We're looking at a nanobody against a bacterial HIT family protein, a family named for its histidine triad motif. Here is the target: MPCPFCAMPVERVIAENESGFVIRDGFPVSPGHTLIIPHRHIGSFFELNQQERDDLFELLDQAKLVLDQEFKPNAYNIGINDGPAAGQTVPHLHIHLIPRFDGDMADPRGGVRYVIPEKADYWTAR

And here is the binder we begin with, a single-domain VHH of 125 residues: EVQLVESGGGLVQPGGSLRLSCAASGVTSSNSIMGWFRQAPGKGREFVATHSIFKDKGRTNYADSVKGRFTISRDNAGNSVYLQMNSLRAEDTAVYYCLFREYSPSNPFAYEDYWGQGTQVTVSS

In silico complex, binder last:
Amino acid sequence: MPCPFCAMPVERVIAENESGFVIRDGFPVSPGHTLIIPHRHIGSFFELNQQERDDLFELLDQAKLVLDQEFKPNAYNIGINDGPAAGQTVPHLHIHLIPRFDGDMADPRGGVRYVIPEKADYWTAR
Amino acid sequence: EVQLVESGGGLVQPGGSLRLSCAASGVTSSNSIMGWFRQAPGKGREFVATHSIFKDKGRTNYADSVKGRFTISRDNAGNSVYLQMNSLRAEDTAVYYCLFREYSPSNPFAYEDYWGQGTQVTVSS
């Protein structure tokens, strides 16, 4: 079964280094939704060696600078669905960088806590 | 200025082989991708194969439709790329374009793309 990230066409790739590459998400949740992806076919962030982590985080840092200029977001969510129980559907690691804009949600509080929605809100008076 | 010279296209019967070559001159950076795209009549340009070099390490990448039949290689200087095309089929008929993508040494988002003029590959009995 072919992995979509192992055979990524070069025209989709907007940045690359020794350990990984950067694309825009094909199903973006916000303008500029970006993926940072290792070249090596591994499913988990915890399978990366130190050089790979450093190289991917360099791409992440540079991706943020590009997004700051192009889209001028107000904030970011950064996350990894690491394993099927966390919602990973492609078994090849990809780091999500999701630009956020003032007003894109009525109440944006919680952020990544909404991975379990009924547990997200800890701030409402109860 | 990067210049690309392509060669190797032609007419071949199904099951036959061809070898495409692309040579780049005017190269200024060691971080680069070379590869091949193709365009069949009435279709968009599609990815075939790439050979990328970053920090002197090479990687190859292939479209699913050509895996096992096509092999991309690059000379040691990294300025020429070759596509060995075996077991050719009618659906491989297209104009094949060489791509050279040259990256800035300090910014992985800064690159320039250069395209060849194309070479015709025709697979027909």
């Amino acid at each position: 079964m072919p992995c979509p990230f192992c055979a990524m066409p070069v025209e989709r790739v907007i940045a690359e280094n020794e350990s990984g590459f950067v694309i825009r998400d094909g199903f973006p949740v916000s303008p500029g939704h970006t993926l940072i992806i290792p070249h090596r076919h591994i499913g988990s962030f915890f399978e990366l060696n130190q050089q790979e982590r450093d190289d991917l985080f360099e791409l992440l840092d540079q991706a943020k600078l590009v997004l700051d200029q192009e889209f001028k977001p107000n904030a970011y969510n950064i996350g990894i669905n690491d394993g099927p129980a966390a919602g990973q559907t492609v078994p090849h690691l990809h780091i999500h960088l999701i630009p956020r804009f003032d007003g894109d949600m009525a109440d944006p509080r919680g952020g990544v806590r909404y991975v379990i929605p009924e547990k997200a809100d800890y701030w409402t008076a109860r | 200025e990067v210049q690309l010279v392509e060669s190797g296209g032609g007419l071949v019967q199904p099951g036959g082989s061809l070898r495409l070559s692309c040579a780049a001159s005017g190269v200024t950076s060691s971080n680069s991708i070379m590869g091949w795209f193709r365009q069949a009549p009435g279709k968009g340009r599609e990815f075939v194969a790439t050979h990328s070099i970053f920090k002197d390490k090479g990687r190859t990448n292939y479209a699913d439709s050509v895996k096992g039949r096509f092999t991309i290689s690059r000379d040691n200087a990294g300025n020429s790329v070759y596509l060995q095309m075996n077991s050719l089929r009618a659906e491989d008929t297209a104009v094949y374009y060489c791509l050279f993508r040259e990256y800035s040494p300090s910014n992985p988002f800064a690159y320039e793309d250069y395209w060849g003029q194309g070479t015709q590959v025709t697979v027909s009995s």

Residues are numbered straight along each chain, so these are not standard antibody numbers. Keep in mind that every structure and every ranking here is computed; nobody has measured binding, and whether any of these designs really binds is unknown.

How does the starting design sit? In the model, CDR3 does much of the reaching. Its F109 lies against target residues I14, A15 and V22 on the strands and Q62, A63 and V66 on a helix, a largely nonpolar patch. Next to it, P108 touches target L59 and Q62, and Y111 touches I14. The side chain of R101 hydrogen-bonds to the target's backbone at V10 and V13, while L99, I33 and T50 gather around V10. CDR2 covers the neighboring edge: F54 lies over E16, N17 and E18, K57 forms a salt bridge with E18, and R59 meets H39. Framework residues F37, F47, N61 and D64 fill in around the rim.

The first design makes four changes, T50L+F54S+P108N+F109L. It is predicted to be strongly deleterious, so the starting binder remains the working design. Before the changes, T50 touches V10, F54 covers E16 to E18, P108 meets L59 and Q62, and F109 fills the nonpolar patch. Afterward the model no longer places the binder with confidence. Trimming F54 to a small polar serine and F109 to a ringless leucine probably costs nonpolar contact, but four changes together can't tell us which one matters.

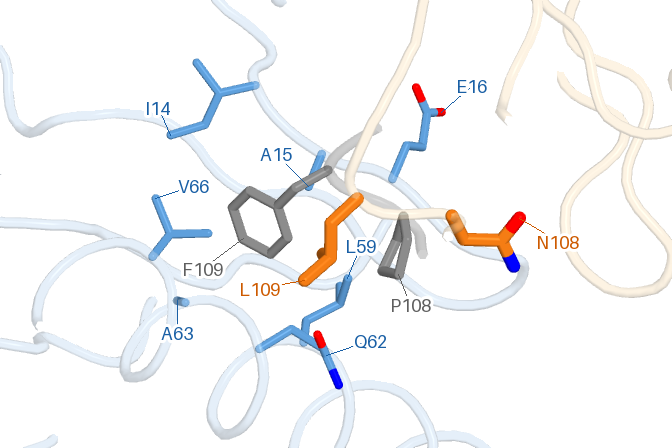
Close-up of F109L and P108N laid onto the earlier design's pose, old side chains gray, new ones orange, and target residues I14, A15, E16, L59, Q62, A63 and V66 blue. These views use one predicted model apiece and draw its polar contacts as dashes; the text follows the consensus of the predictions, so the two can differ.

Next comes I33H+K55R+R101W+F109L. This one ranks far lower than the working design, which stays put. I33 had touched V10, K55 had touched E18, R101 had held the backbone of V10 and V13, and F109 had filled its patch; none of these contacts is confidently modelled now. K55R at least keeps the positive charge facing E18, so charge loss there is an unlikely culprit. Tryptophan can't replace arginine's charged hydrogen-bonding group, which may hurt, though the blame remains shared.

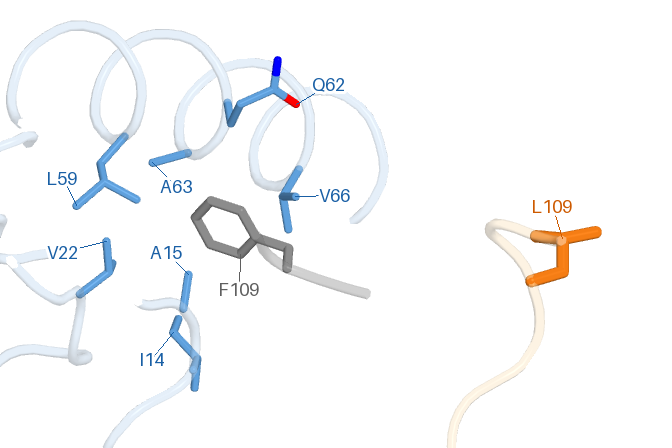
Close-up of F109L laid onto the earlier design's pose, with target residues I14, A15, V22, L59, Q62, A63 and V66.

Now a single change in CDR2, F54I. It is predicted to be neutral, and the working design is kept. The phenylalanine spans E16, N17 and E18; the isoleucine touches only N17. Around it, K55 loses its contact with E18 and R59 loses its hydrogen bond to the backbone of H39, but R59 picks up a salt bridge with E16. Perhaps that new charge pairing offsets the lost contact.

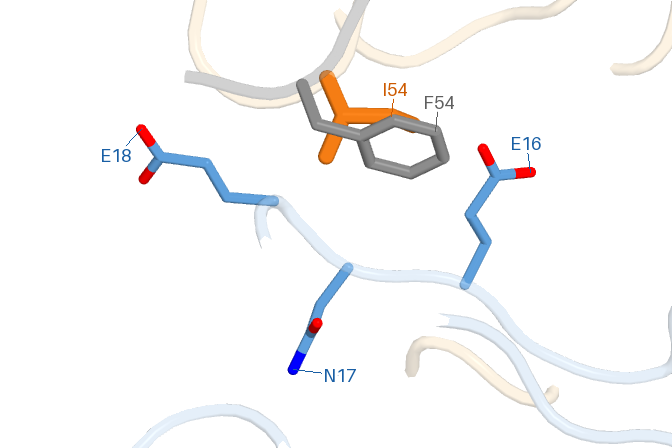
Close-up of F54I beside target residues E16, N17 and E18.

Back to CDR3 for L99Q+R101D+Y103M+F109W. Predicted binding is much weaker, and nothing is carried forward. In the working design L99 touches V10, R101 bonds to the backbone of V10 and V13, Y103 lies against E16, and F109 fills the patch. The variant has no dependable modelled pose. R101D reverses a charge close to the acidic E11 and E16, a plausible source of trouble, yet the larger tryptophan at 109 could be just as much to blame.

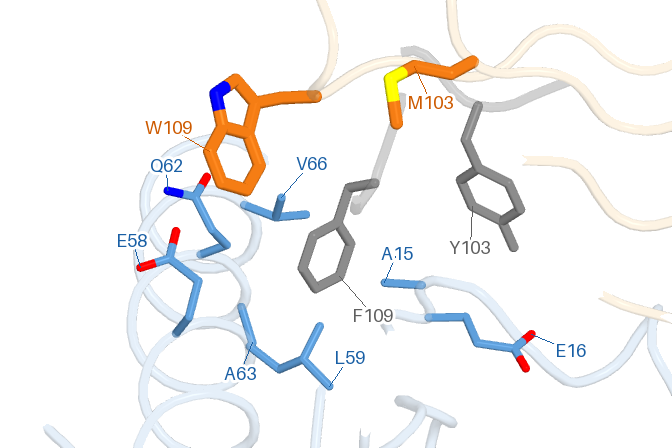
Close-up of F109W and Y103M laid onto the earlier design's pose, with target residues A15, E16, E58, L59, Q62, A63 and V66.

What if only position 109 changes? The design is F109K, and it is computed to be highly unfavorable; the working design stands. This time the result belongs to one residue. The phenylalanine's contacts with I14, A15, V22, Q62, A63 and V66 are no longer confidently predicted. A likely reason is that a charged lysine is poorly suited to a mostly nonpolar surface.

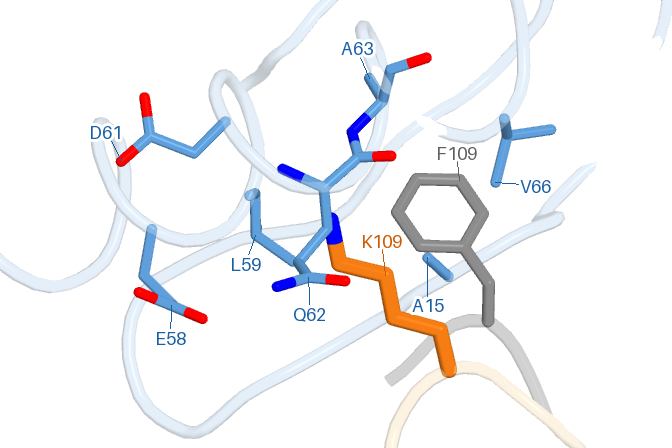
Close-up of F109K laid onto the earlier design's pose, with target residues A15, E58, L59, D61, Q62, A63 and V66.

In CDR2, the next design is K55G. It ranks about level with the working design, so it isn't adopted. Lysine 55 touches E18, and glycine, with no side chain, hardly reaches it. F54 also loses its contact with E18, and Y111 its contact with I14. The level result suggests that the lysine's charge adds little here, perhaps because K57 also faces E18.

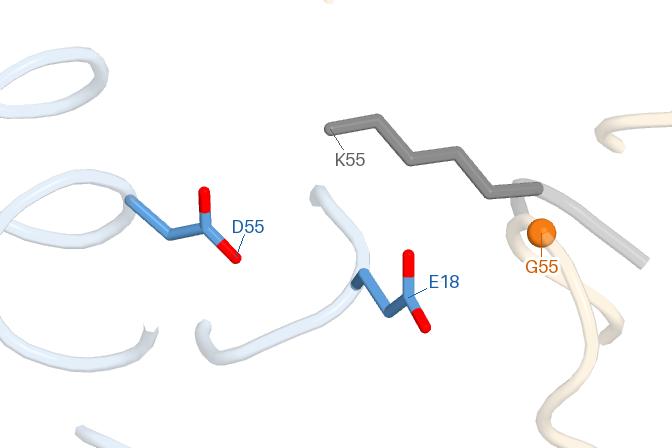
Close-up of K55G, with target residues E18 and D55.

Another single change follows, R101F. It is predicted to be strongly deleterious, and the arginine stays. R101 uses its side chain to hydrogen-bond to the target's backbone at V10 and V13. Phenylalanine is nonpolar and can't make those bonds, which probably explains why the predicted pose loses its confidence.

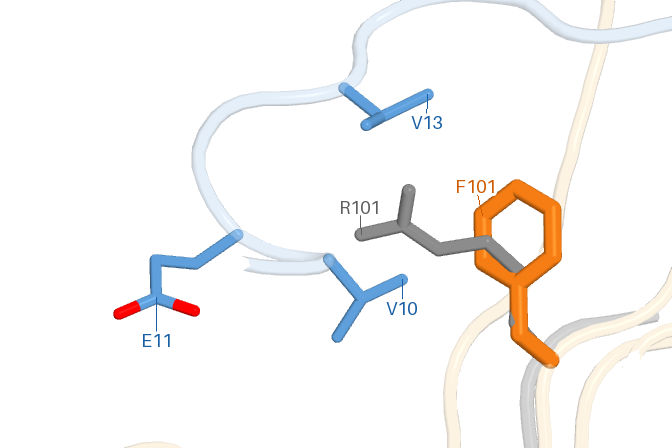
Close-up of R101F laid onto the earlier design's pose, with target residues V10, E11 and V13.

Near the end of CDR3 we try Y111F. It ranks higher than what came before, and becomes the working design. Residue 111 touches I14 both before and after; the change simply removes a hydroxyl. That may suit a nonpolar neighbor like isoleucine. Elsewhere the exchange is mixed: N61 gains a hydrogen bond to the backbone of C6, while T50 loses V10 and R59 loses its bond to the backbone of H39.

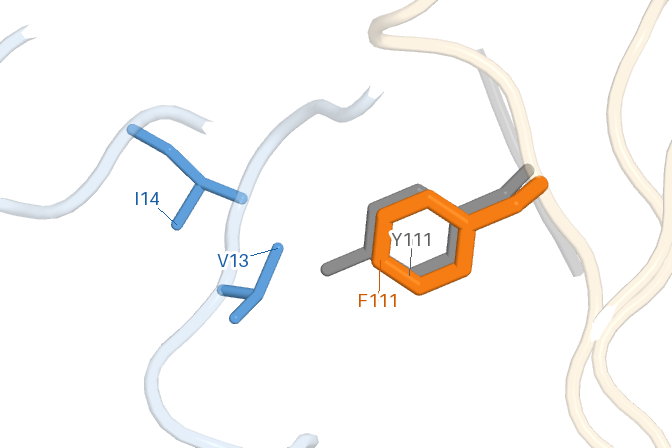
Close-up of Y111F, with target residues V13 and I14.

On this new background comes I33N+F54K+P108F+F109Y. Predicted binding is far weaker, and the working design is unchanged. I33 now only grazes V10 and E16, F54 still covers E16 to E18, and P108 touches L59 and Q62 while its backbone bonds with that of E16. F109 keeps its patch. In the variant, all of these become uncertain. Tyrosine keeps the ring but brings a polar hydroxyl to a mostly nonpolar site, which may hurt; the other three changes could contribute too.

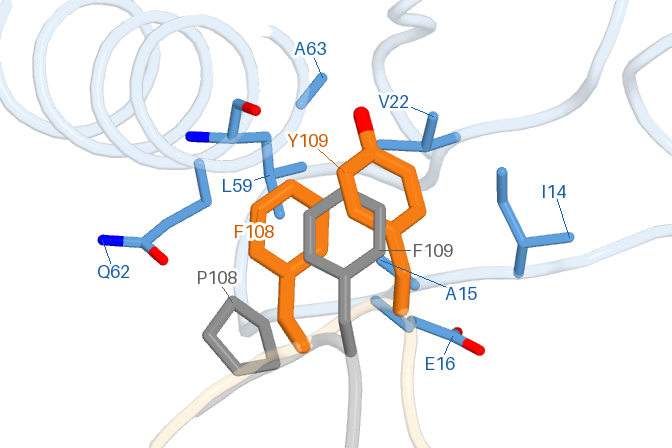
Close-up of F109Y and P108F laid onto the earlier design's pose, with target residues I14, A15, E16, V22, L59, Q62 and A63.

The next set is I33L+Y103F+P108N+F109Q. It is computed to be very unfavorable, and none of it is kept. Y103 hydrogen-bonds to E16 as well as lying against it, and phenylalanine would give up that bond. Glutamine at 109 puts a polar side chain where a nonpolar ring had been. Either loss might matter, and the combination can't separate them.

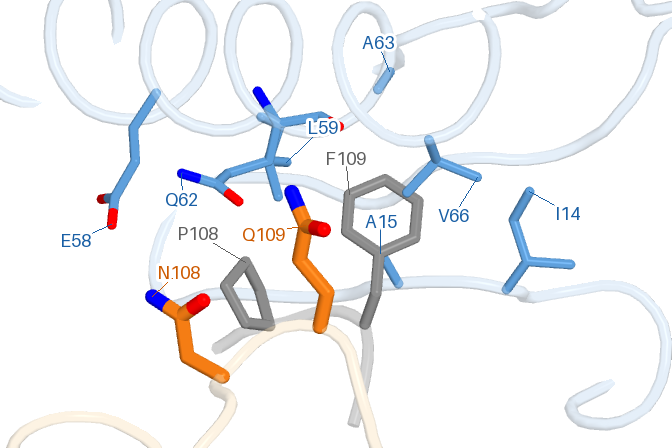
Close-up of F109Q and P108N laid onto the earlier design's pose, with target residues I14, A15, E58, L59, Q62, A63 and V66.

Consider K57G+S104G+S106G+A110N. This design ranks far lower, and we return to the working one. Only K57 has a steady target contact, its salt bridge with E18, which glycine can't make. Losing that charge pairing may be part of the story. But the two new glycines could also loosen CDR3, so K57 can't take the whole blame.

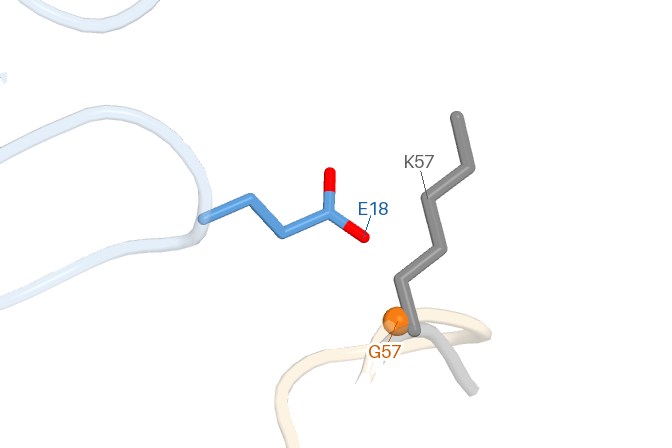
Close-up of K57G, with target residue E18.

Now I33T+G58E+S106T+E112R. Together these are predicted to be beneficial, and all four are carried forward. The contacts say little about why: threonine 33 grazes V10 and E16 just as isoleucine did, and the other three positions have no steady target contact before or after. T50 regains V10, while N61 loses its bond to the backbone of C6. No single change can claim the gain.

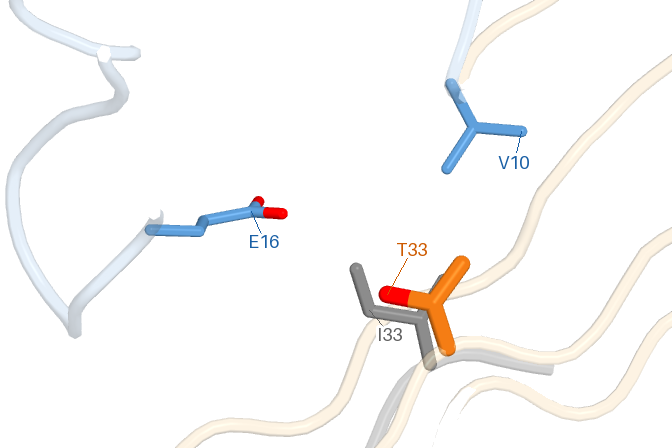
Close-up of I33T, with target residues V10 and E16.

Position 109 returns alone, as F109S. It is predicted to be strongly deleterious, and the phenylalanine remains. Serine is small and polar, so it probably can't fill the space against I14, A15, V22, Q62, A63 and V66.

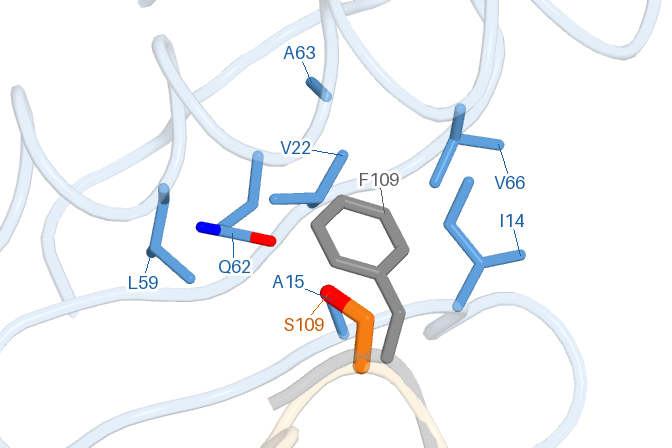
Close-up of F109S laid onto the earlier design's pose, with target residues I14, A15, V22, L59, Q62, A63 and V66.

And F109L, this time by itself? It ranks far below the working design, which doesn't change. Leucine is nonpolar, so greasiness alone evidently isn't enough in the model; the missing aromatic ring is the likely difference.

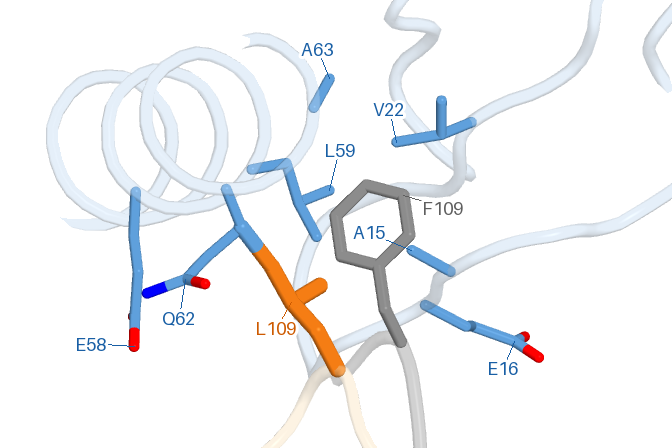
Close-up of F109L, with target residues A15, E16, V22, E58, L59, Q62 and A63.

In CDR1 we have S32T. Predicted binding is stronger, and the threonine joins the working design. Neither side chain has a steady target contact, so the interface doesn't explain the improvement.

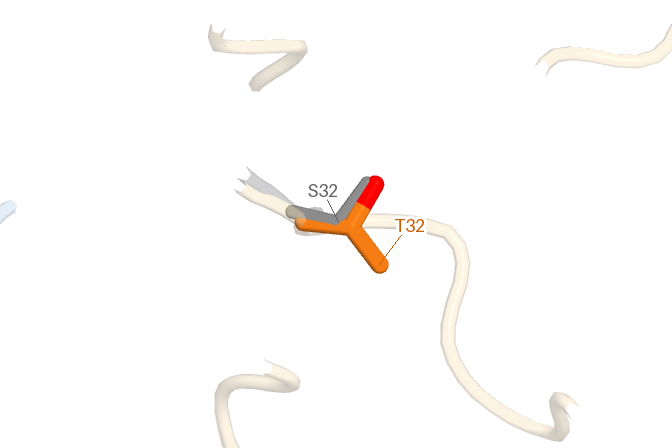
Close-up of S32T, with no target residue close enough to be drawn.

Then K55G+D56S+L99I+E102Q. The set is computed to be favorable, and all four changes are adopted. K55 only grazes E18 in this background, and glycine gives up even that. Isoleucine 99 keeps the contact with V10, as a similar nonpolar side chain should. Residues 56 and 102 touch nothing steadily, before or after. The contacts don't account for the gain, and it belongs to the set.

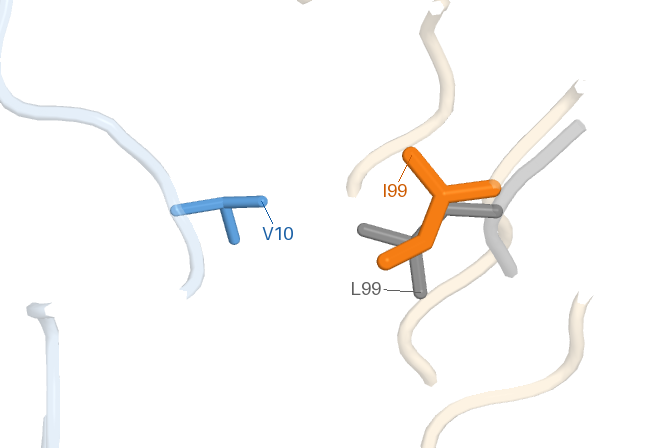
Close-up of L99I, with target residue V10.

That is the last design, and it is the overall best, predicted to rank far above the starting binder: EVQLVESGGGLVQPGGSLRLSCAASGVTSSNTTMGWFRQAPGKGREFVATHSIFGSKERTNYADSVKGRFTISRDNAGNSVYLQMNSLRAEDTAVYYCIFRQYSPTNPFAFRDYWGQGTQVTVSS

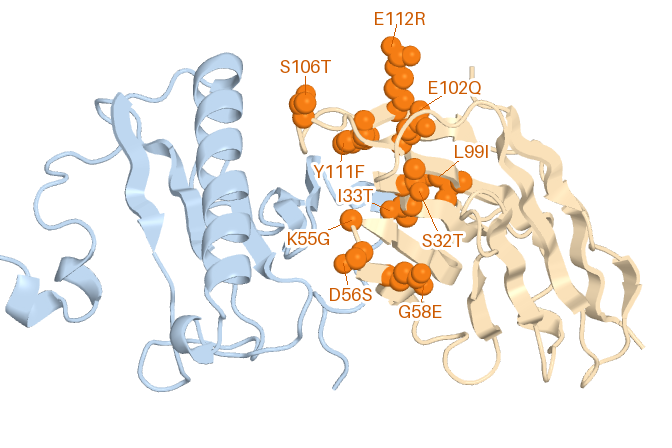
The whole final complex, target pale blue and binder pale orange, with side chains that differ from the start shown as orange spheres.

So what does this target seem to want from a binder? Above all, the predictions favor phenylalanine at 109, against the patch formed by I14, A15, V22, Q62, A63 and V66. Lysine, serine and leucine each fail there alone; tyrosine, tryptophan and glutamine appear only in failing combinations, so the case against them is less certain. Next comes arginine at 101, whose side chain holds the backbone of V10 and V13. Phenylalanine fails there alone, while aspartate and tryptophan fail in company.

Around V10, a modest nonpolar residue at 99 serves well, whether leucine or isoleucine. At 111, against I14, phenylalanine is preferred to tyrosine. The acidic stretch from E16 to E18 is met by Y103, F54 and K57. Keeping them is sensible, but the evidence is softer: F54I is neutral, and changes at 103 and 57 were tried only in groups. Position 55 looks tolerant, since glycine is neutral alone and sits within a favorable set.

Avoid putting charge or small polar groups at 109, or giving up the arginine at 101. And leave room for changes away from the contact surface: S32T is predicted to help without touching the target, a gain these contacts can't explain.